# RecX minibinder mutants: questions and answers

The target is the regulatory protein RecX from Bacteroidota, and the binder is a 68-residue minibinder.

Target sequence: MKTERAYSIEEAKRKLEGYCAYQDRCHKEVVAKLREMRMIPEAIDQIVVHLIQENFLNEERFAQSFARGKFSIKKWGRNRIVSELKQRNISKYNIATALKEIDPEDYLKTLDALAEKRLAQITERNPQKRKKKLADYLLYRGWESHLVYEKLKELVP

Binder sequence, the first template: RRRRYERVAEYYRRRLEELIEDGAFPYLTPRQRALYRNMPRRRFRSAEEAQRYIEKFREMIRRLRRHR

Folding the sequences together gives this model.
Amino acid sequence: MKTERAYSIEEAKRKLEGYCAYQDRCHKEVVAKLREMRMIPEAIDQIVVHLIQENFLNEERFAQSFARGKFSIKKWGRNRIVSELKQRNISKYNIATALKEIDPEDYLKTLDALAEKRLAQITERNPQKRKKKLADYLLYRGWESHLVYEKLKELVP
Amino acid sequence: RRRRYERVAEYYRRRLEELIEDGAFPYLTPRQRALYRNMPRRRFRSAEEAQRYIEKFREMIRRLRRHR
């Protein structure tokens, strides 16, 4: 027979310690996880405060990890990284700190490589349509418009 | 850094702001409404500043949850 009992506060603390240890988390996703576990608001606050005090949960660290990962793995530009962090209610101060994790030279090199790789994949022959396809791709990934259009001038005369 | 009290105060401030965004402001006492209007929106600058606000935020949140 399967029992369906509520998590005690101590059980939820242990489970969320593991959740945060696996990877850095933001407040929004920790709260969402605790709501899925049917914790009442007062218990959620108690558990989140515990996680903060014991350094399992740190939004500065989360934002830094997020920026590094999305830039290095997904090749996102800063605009998309900022937008996604804002959606997770990350403070402007933590967003600013996170962006410092992206080396400016690496940023430009990555845009160059990404643009060249994408352009080689575009089969469109019309120069203006090729420019639009490349621009749309880079802008959607969050690369700044001034950088994108400068790169287009270089690659699609 | 090791800004745990500041981060706790920021968490409670966010929870309070969410309740106010949902329309709960009138259920605060007049004193609590004045506190909310005048509280820091910036980063807390010390553990001491943060600690002064943690209990104020918790009390406001507790009141708003009881009156919903």

Both the structures and the binding outcomes below are computed from modelled complexes of target and binder, not measured.

1. Rate phenylalanine in place of Tyr11 together with glycine in place of Tyr12 as positive, negative or null for predicted affinity. Negative, most likely, so the template stands. In the template, both tyrosines sit on the binder's helix 1. Tyr11 packs against the target's His27, Asp45, Val48 and Ile52 and hydrogen-bonds to Asp45, while Tyr12 packs on Asp45 and Val49. The mutant yields no confidently placed complex. Perhaps the loss of a hydroxyl and of a whole aromatic side chain is too much, but the pair cannot be separated.

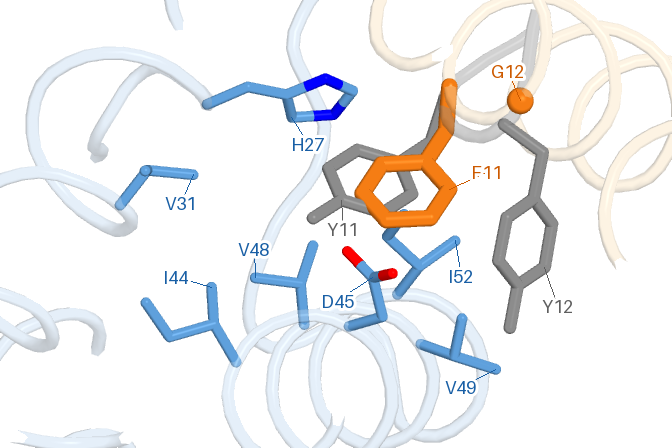
Phenylalanine in place of Tyr11 and glycine in place of Tyr12, with the old side chains gray, the new ones orange and target residues including His27, Asp45, Val48 and Ile52 blue. Only one of the repeated predictions is pictured each time, with dashes for its possible hydrogen bonds; the discussion ignores those that don't recur across predictions.

2. Is the mutant with proline in place of Arg15 predicted to be better, worse or the same as the template for binding the target? Worse, and the edit is dropped. Arg15 lies on helix 1 and makes only slight contact with the target's Val31 and Asp45, so little is lost there directly. With proline, the model no longer settles on a trusted pose. The likely reason is that proline disrupts a helix, and this helix carries most of the interface.

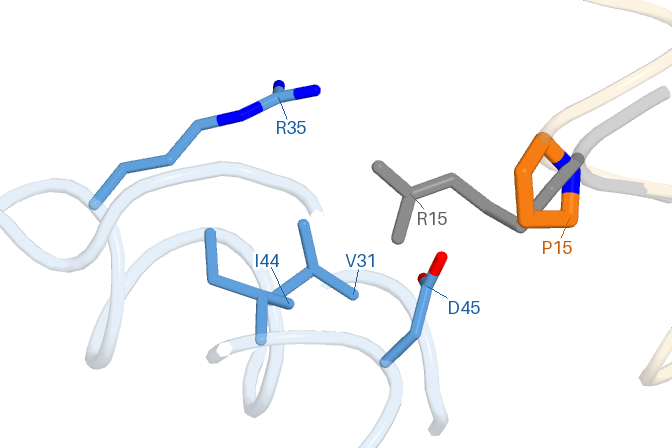
Proline in place of Arg15, laid onto the earlier design's pose, near target residues Val31, Arg35, Ile44 and Asp45.

3. What is the expected affinity change for glutamine in place of Arg1 combined with proline in place of Arg15? A decrease, and the template is unchanged. Arg1 sits in the loose start of the chain and has no lasting contact with the target, whereas Arg15 touches Val31 and Asp45 lightly. Again the complex cannot be placed with confidence. Proline at this position has the same predicted effect alone, so it is probably enough to explain the result; the glutamine's own effect stays unknown.

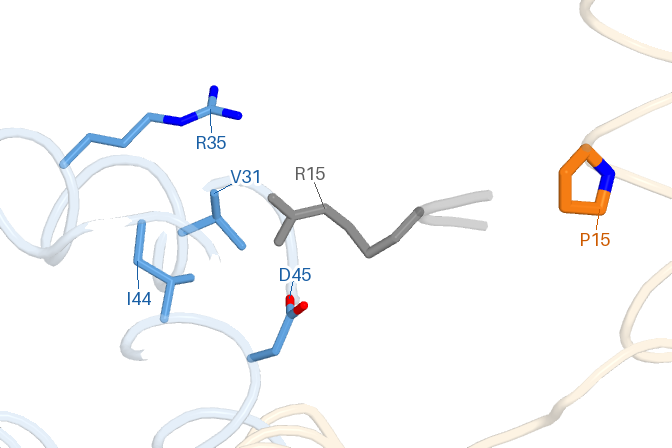
Proline in place of Arg15, from the mutant that also changes Arg1, near target residues Val31, Arg35, Ile44 and Asp45.

4. Rate lysine in place of Arg7 with tryptophan in place of Tyr11 as positive, negative or null for predicted affinity. Negative, most likely, and neither edit is kept. On helix 1 of the template, Arg7 packs on the target's Ile52 and Asn58 and hydrogen-bonds to Asn55, one turn before Tyr11 with its Asp45 hydrogen bond. The mutant has no reliable pose. Tryptophan is bulkier than tyrosine and lacks its hydroxyl, which may hurt, though the lysine could share the blame.

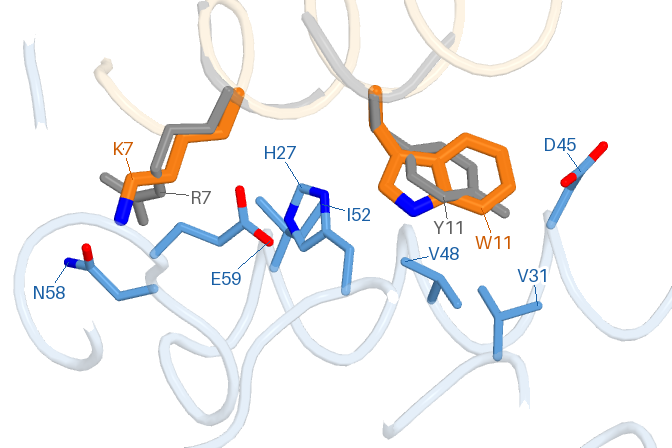
Lysine in place of Arg7 and tryptophan in place of Tyr11, near target residues including His27, Asp45, Ile52 and Asn58.

5. Is the mutant with aspartate in place of Val8 and tryptophan in place of Arg65 predicted to be better, worse or the same as the template? Worse, so the template carries on. Val8, on helix 1, packs on the target's Val49 and Ile52. Arg65, on helix 3, packs on Pro41 and forms a salt bridge with Asp45. The mutant's complex is not modelled confidently. A charged aspartate suits a greasy patch poorly, and tryptophan cannot replace the salt bridge; either could be responsible.

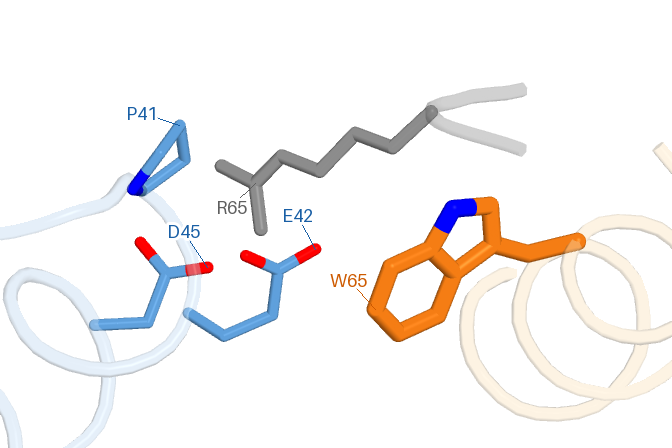
Tryptophan in place of Arg65, near target residues Pro41, Glu42 and Asp45.

6. What is the expected affinity change for phenylalanine in place of Tyr11 with alanine in place of Tyr12? A decrease, and both tyrosines stay. Tyr11 is the residue that packs among His27, Asp45, Val48 and Ile52 of the target and hydrogen-bonds to Asp45; its neighbor Tyr12 covers Asp45 and Val49. The mutant leaves the model without a dependable pose. Phenylalanine cannot make the hydroxyl's hydrogen bond and alanine offers little surface, a plausible but unseparated pair of losses.

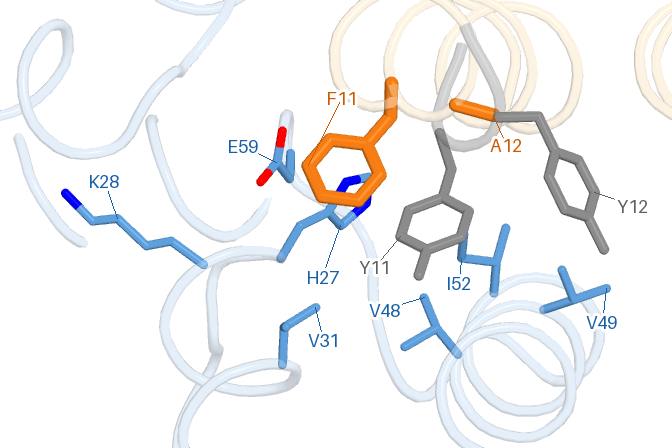
Phenylalanine in place of Tyr11 and alanine in place of Tyr12, near target residues including His27, Val48, Val49 and Ile52.

7. Rate phenylalanine in place of Tyr5 with lysine in place of Arg65 as positive, negative or null for predicted affinity. Negative, most likely, and the template remains. Tyr5, on helix 1, only brushes the target's Gln53. Arg65, on helix 3, packs on Pro41 and pairs with Asp45. No confident complex emerges from the mutant. Lysine keeps the positive charge, so charge alone does not explain the result, and the contacts do not show which edit matters.

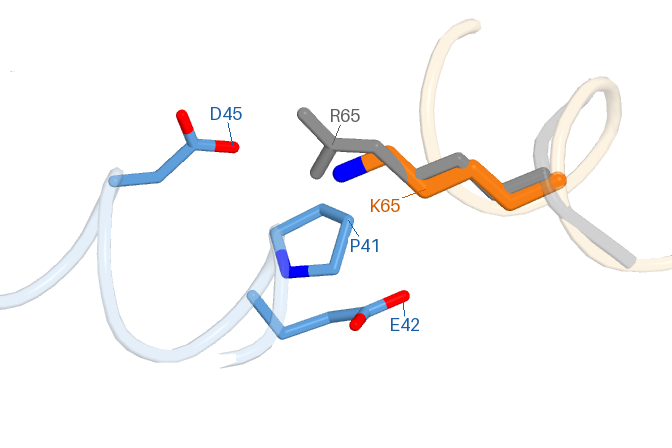
Lysine in place of Arg65, near target residues Pro41, Glu42 and Asp45.

8. Is the mutant with serine in place of Arg3 and tyrosine in place of Arg42 predicted to be better, worse or the same as the template? About the same, so the template is not replaced. Arg3, on helix 1, has no steady contact with the target here, and neither does serine. Arg42, in the loop between helices 2 and 3, just grazes the target's Tyr93, while the new tyrosine packs against it. That extra aromatic contact seems to add little to the predicted affinity.

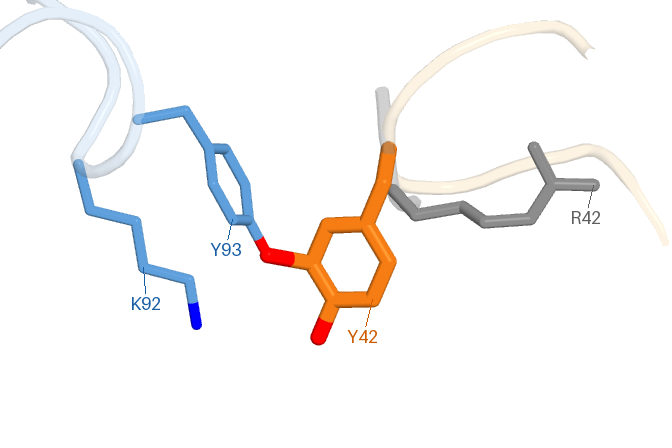
Tyrosine in place of Arg42, near target residues Lys92 and Tyr93.

9. What is the expected affinity change for asparagine in place of Arg41? A large increase, and the mutant becomes the new template. Position 41 lies in the same loop between helices 2 and 3. Neither the arginine nor the asparagine has a steady contact with the target in these models, so the contacts do not explain the gain.

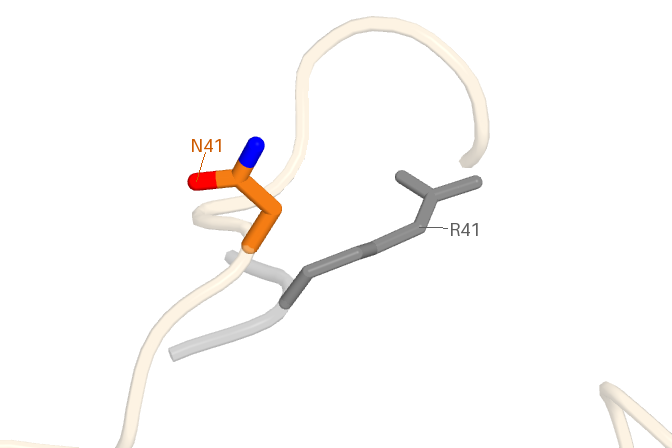
Asparagine in place of Arg41, with no target residue close enough to be drawn.

10. Rate aspartate in place of Glu10 with glutamine in place of Arg14 as positive, negative or null for predicted affinity. Positive, most likely, and both edits join the template. On helix 1, Arg14 had a salt bridge with the target's Glu59, packed on Asn89 and hydrogen-bonded to its backbone. Gln14 keeps that backbone bond, adds hydrogen bonds to His27 and Glu59, and packs on His27. Asp10, by contrast, now sits near the like-charged Glu59. Elsewhere, binder Glu18 gains a salt bridge with Arg35 and Asn41 a hydrogen bond to Lys92, while Arg7 loses its bond to Asn55. The new polar contacts may outweigh the losses, but the edits are not separated.

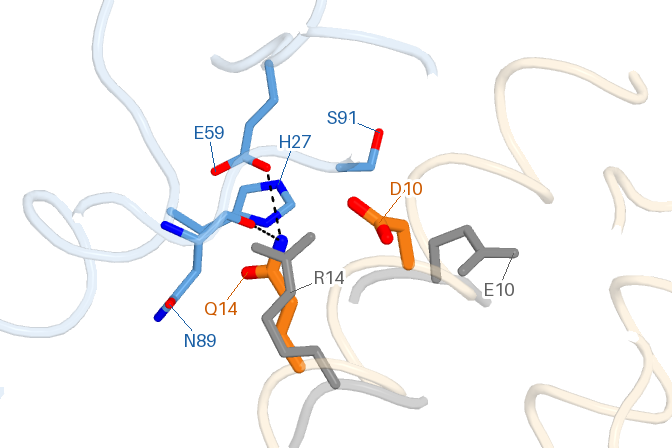
Aspartate in place of Glu10 and glutamine in place of Arg14, near target residues His27, Glu59, Asn89 and Ser91.

11. Is the mutant with glutamine in place of Arg7 and glutamine in place of Pro26 predicted to be better, worse or the same as the template? Better, and both edits are carried forward. In the current template, Arg7 packs only on the target's Asn58; Gln7 packs on Ile52 as well, though Tyr11 gives up its own contact with Ile52. Position 26, in the loop after helix 1, has no steady contact before or after. An uncharged side chain may sit more easily beside Ile52, but the Pro26 edit could also contribute.

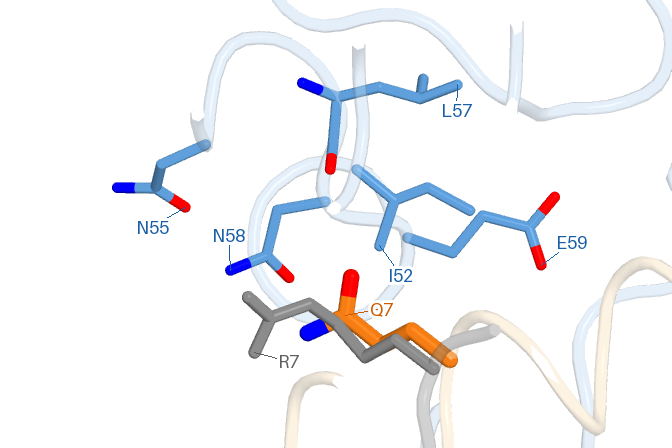
Glutamine in place of Arg7, near target residues including Ile52, Asn55, Asn58 and Glu59.

12. What is the expected affinity change for asparagine in place of Gln7 with glutamine in place of Arg65? A large decrease, so the template is kept. Asn7 only skims the target's Ile52 and Asn58, where Gln7 packed on both. Gln65 loses the salt bridge with Asp45 and nearly all its contact with Pro41. Binder Arg15 picks up a salt bridge with Asp45, but this does not rescue the prediction. A shorter side chain at 7 and a missing charge at 65 are both plausible causes.

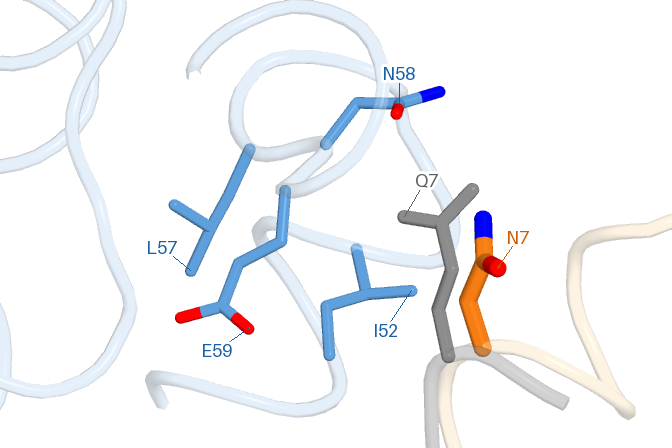
Asparagine in place of Gln7, near target residues Ile52, Leu57, Asn58 and Glu59.

13. Rate alanine in place of Asp22 with alanine in place of Leu35 as positive, negative or null for predicted affinity. Null, most likely, and the template is retained. Asp22 is on helix 1 and Leu35 on helix 2, and neither holds a steady target contact before or after the change. Binder Arg4 gains a hydrogen bond to the backbone of Ile52, and Asp10 moves out of range of Glu59. Edits away from the interface would be expected to matter little, which fits.

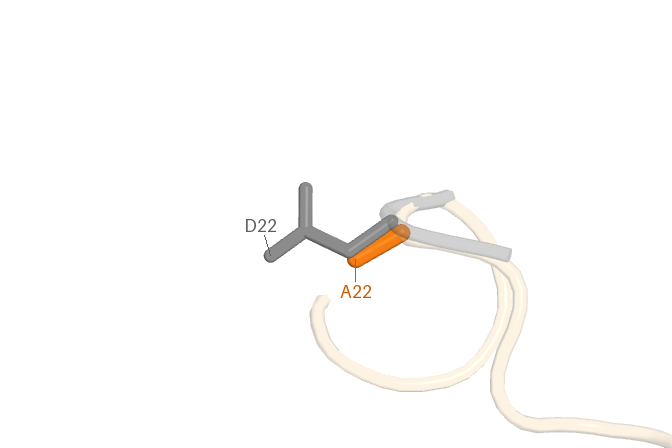
Alanine in place of Asp22, with no target residue close enough to be drawn.

14. Is the mutant with glycine in place of Val8 and aspartate in place of Asn41 predicted to be better, worse or the same as the template? Far worse, and neither edit is adopted. Val8 packs on the target's Val49 and Ile52; Gly8 merely grazes Ile52. Asn41 hydrogen-bonds to Lys92, and its backbone bonds to Tyr93; Asp41 keeps no steady contact. The whole pose also shifts. Glycine has no side chain to cover the greasy patch, a likely factor, but the two edits cannot be told apart.

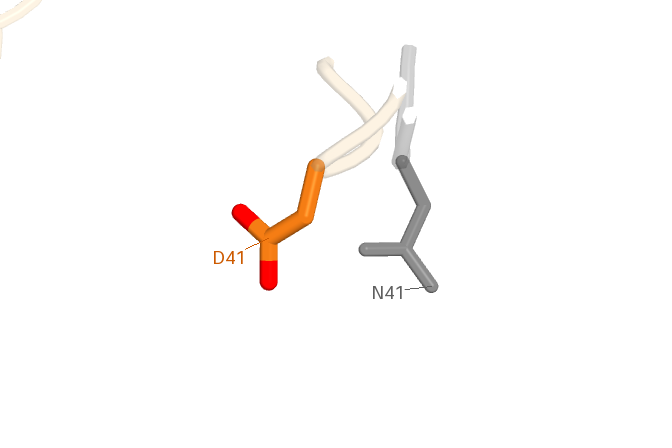
Aspartate in place of Asn41, with the old binder laid onto the new pose and no target residue close enough to be drawn.

15. What is the expected affinity change for tyrosine in place of Asp10 with methionine in place of Arg42? None to speak of, so the template stays. Asp10 sits near the like-charged Glu59 of the target; Tyr10 instead hydrogen-bonds to the backbone of Asn89 and packs on Ser91. At 42, the backbone hydrogen bond to Tyr93 is lost and methionine only touches that residue. Gln14 also loses its contacts with His27 and Glu59, and Gln7 its packing on Asn58. Gains and losses may roughly cancel.

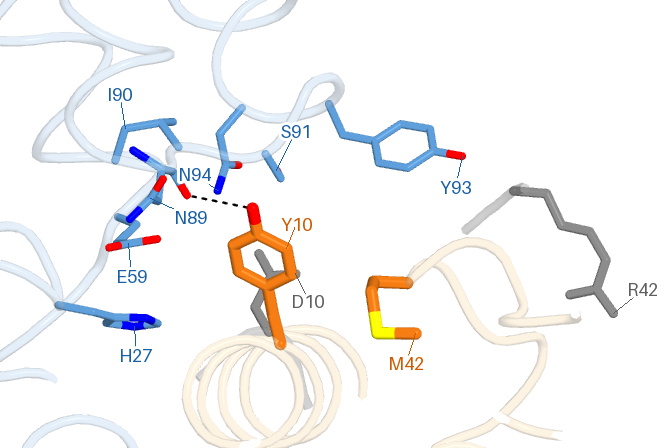
Tyrosine in place of Asp10 and methionine in place of Arg42, near target residues including Glu59, Asn89, Ser91 and Tyr93.

16. Rate phenylalanine in place of Gln7 with methionine in place of Arg15 as positive, negative or null for predicted affinity. Strongly negative, most likely, and the template does not change. Gln7 packs on the target's Ile52 and Asn58, while Arg15 lies close to the like-charged Arg35. Removing that clash of charges brings no predicted benefit, and the mutant has no trustworthy pose. Phenylalanine is bulky and cannot offer glutamine's polar group to Asn58, which may be part of the cause.

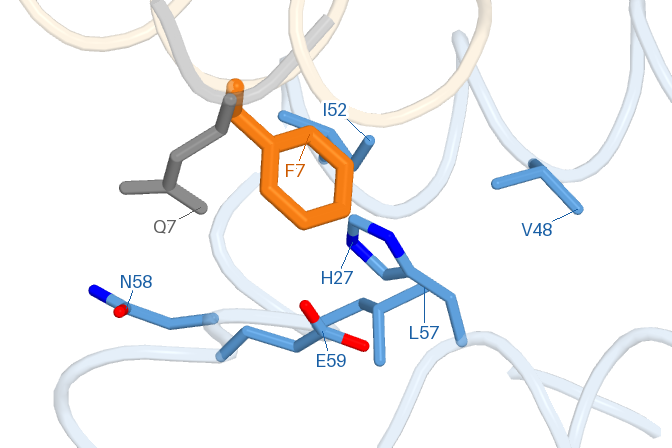
Phenylalanine in place of Gln7, near target residues including His27, Ile52, Asn58 and Glu59.

17. Is the mutant with asparagine in place of Arg3 and leucine in place of Tyr11 predicted to be better, worse or the same as the template? Far worse, and both edits are rejected. In this template, Arg3 forms a salt bridge with the target's Glu60, and Tyr11 packs on His27, Asp45 and Val48 while hydrogen-bonding to Asp45. The mutant's pose is lost. Asparagine lacks the charge for Glu60 and leucine the hydroxyl for Asp45, so both may contribute.

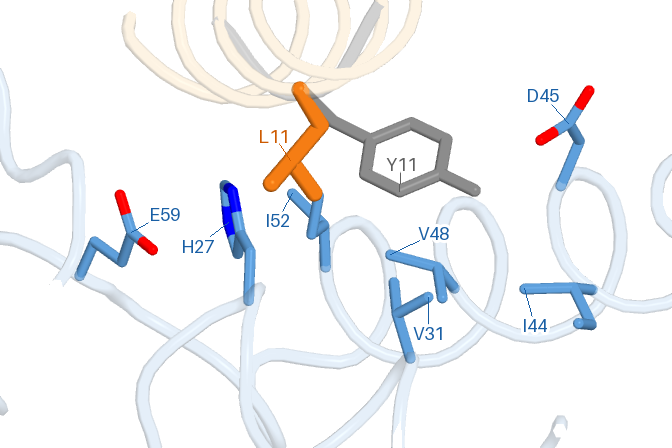
Leucine in place of Tyr11, near target residues including His27, Asp45, Val48 and Ile52.

The best design overall is the template that came out of the Arg7 and Pro26 mutant. It carries Gln7, Asp10, Gln14, Gln26 and Asn41, and its predicted affinity is far better than the starting binder's.

Final binder sequence: RRRRYEQVADYYRQRLEELIEDGAFQYLTPRQRALYRNMPNRRFRSAEEAQRYIEKFREMIRRLRRHR

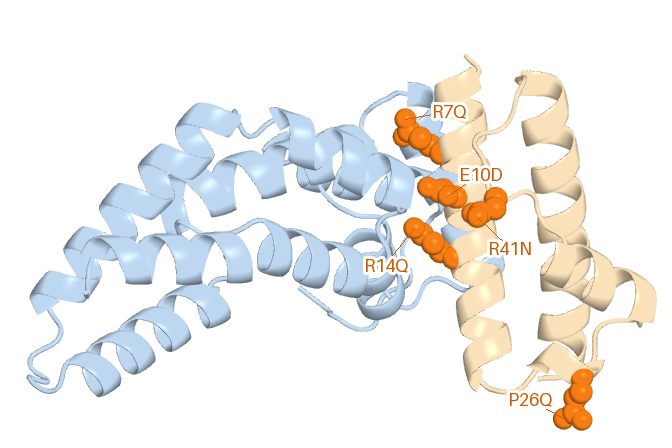
The whole final complex, with the target pale blue, the binder pale orange and the side chains that differ from the start as orange spheres.

What does this target want from a binder? The predictions favor an intact helix 1 laid across the target, with no proline at 15. Position 11 favors tyrosine, which combines aromatic packing with a hydrogen bond to Asp45; phenylalanine, tryptophan and leucine all fare worse, though always alongside another edit. Tyr12 seems worth keeping for Asp45 and Val49, and position 8 appears to need a greasy side chain such as valine, not aspartate or glycine. Position 7 favors glutamine, long, polar and uncharged, and position 14 a glutamine that can reach His27, Glu59 and Asn89. On helix 3, arginine at 65 looks best for Pro41 and Asp45, since lysine, glutamine and tryptophan all appear in weaker mutants. Asparagine at 41 has the clearest support, as it was tested alone, even though its contacts do not say why. Positions without steady contacts, such as 22 and 35, look more tolerant.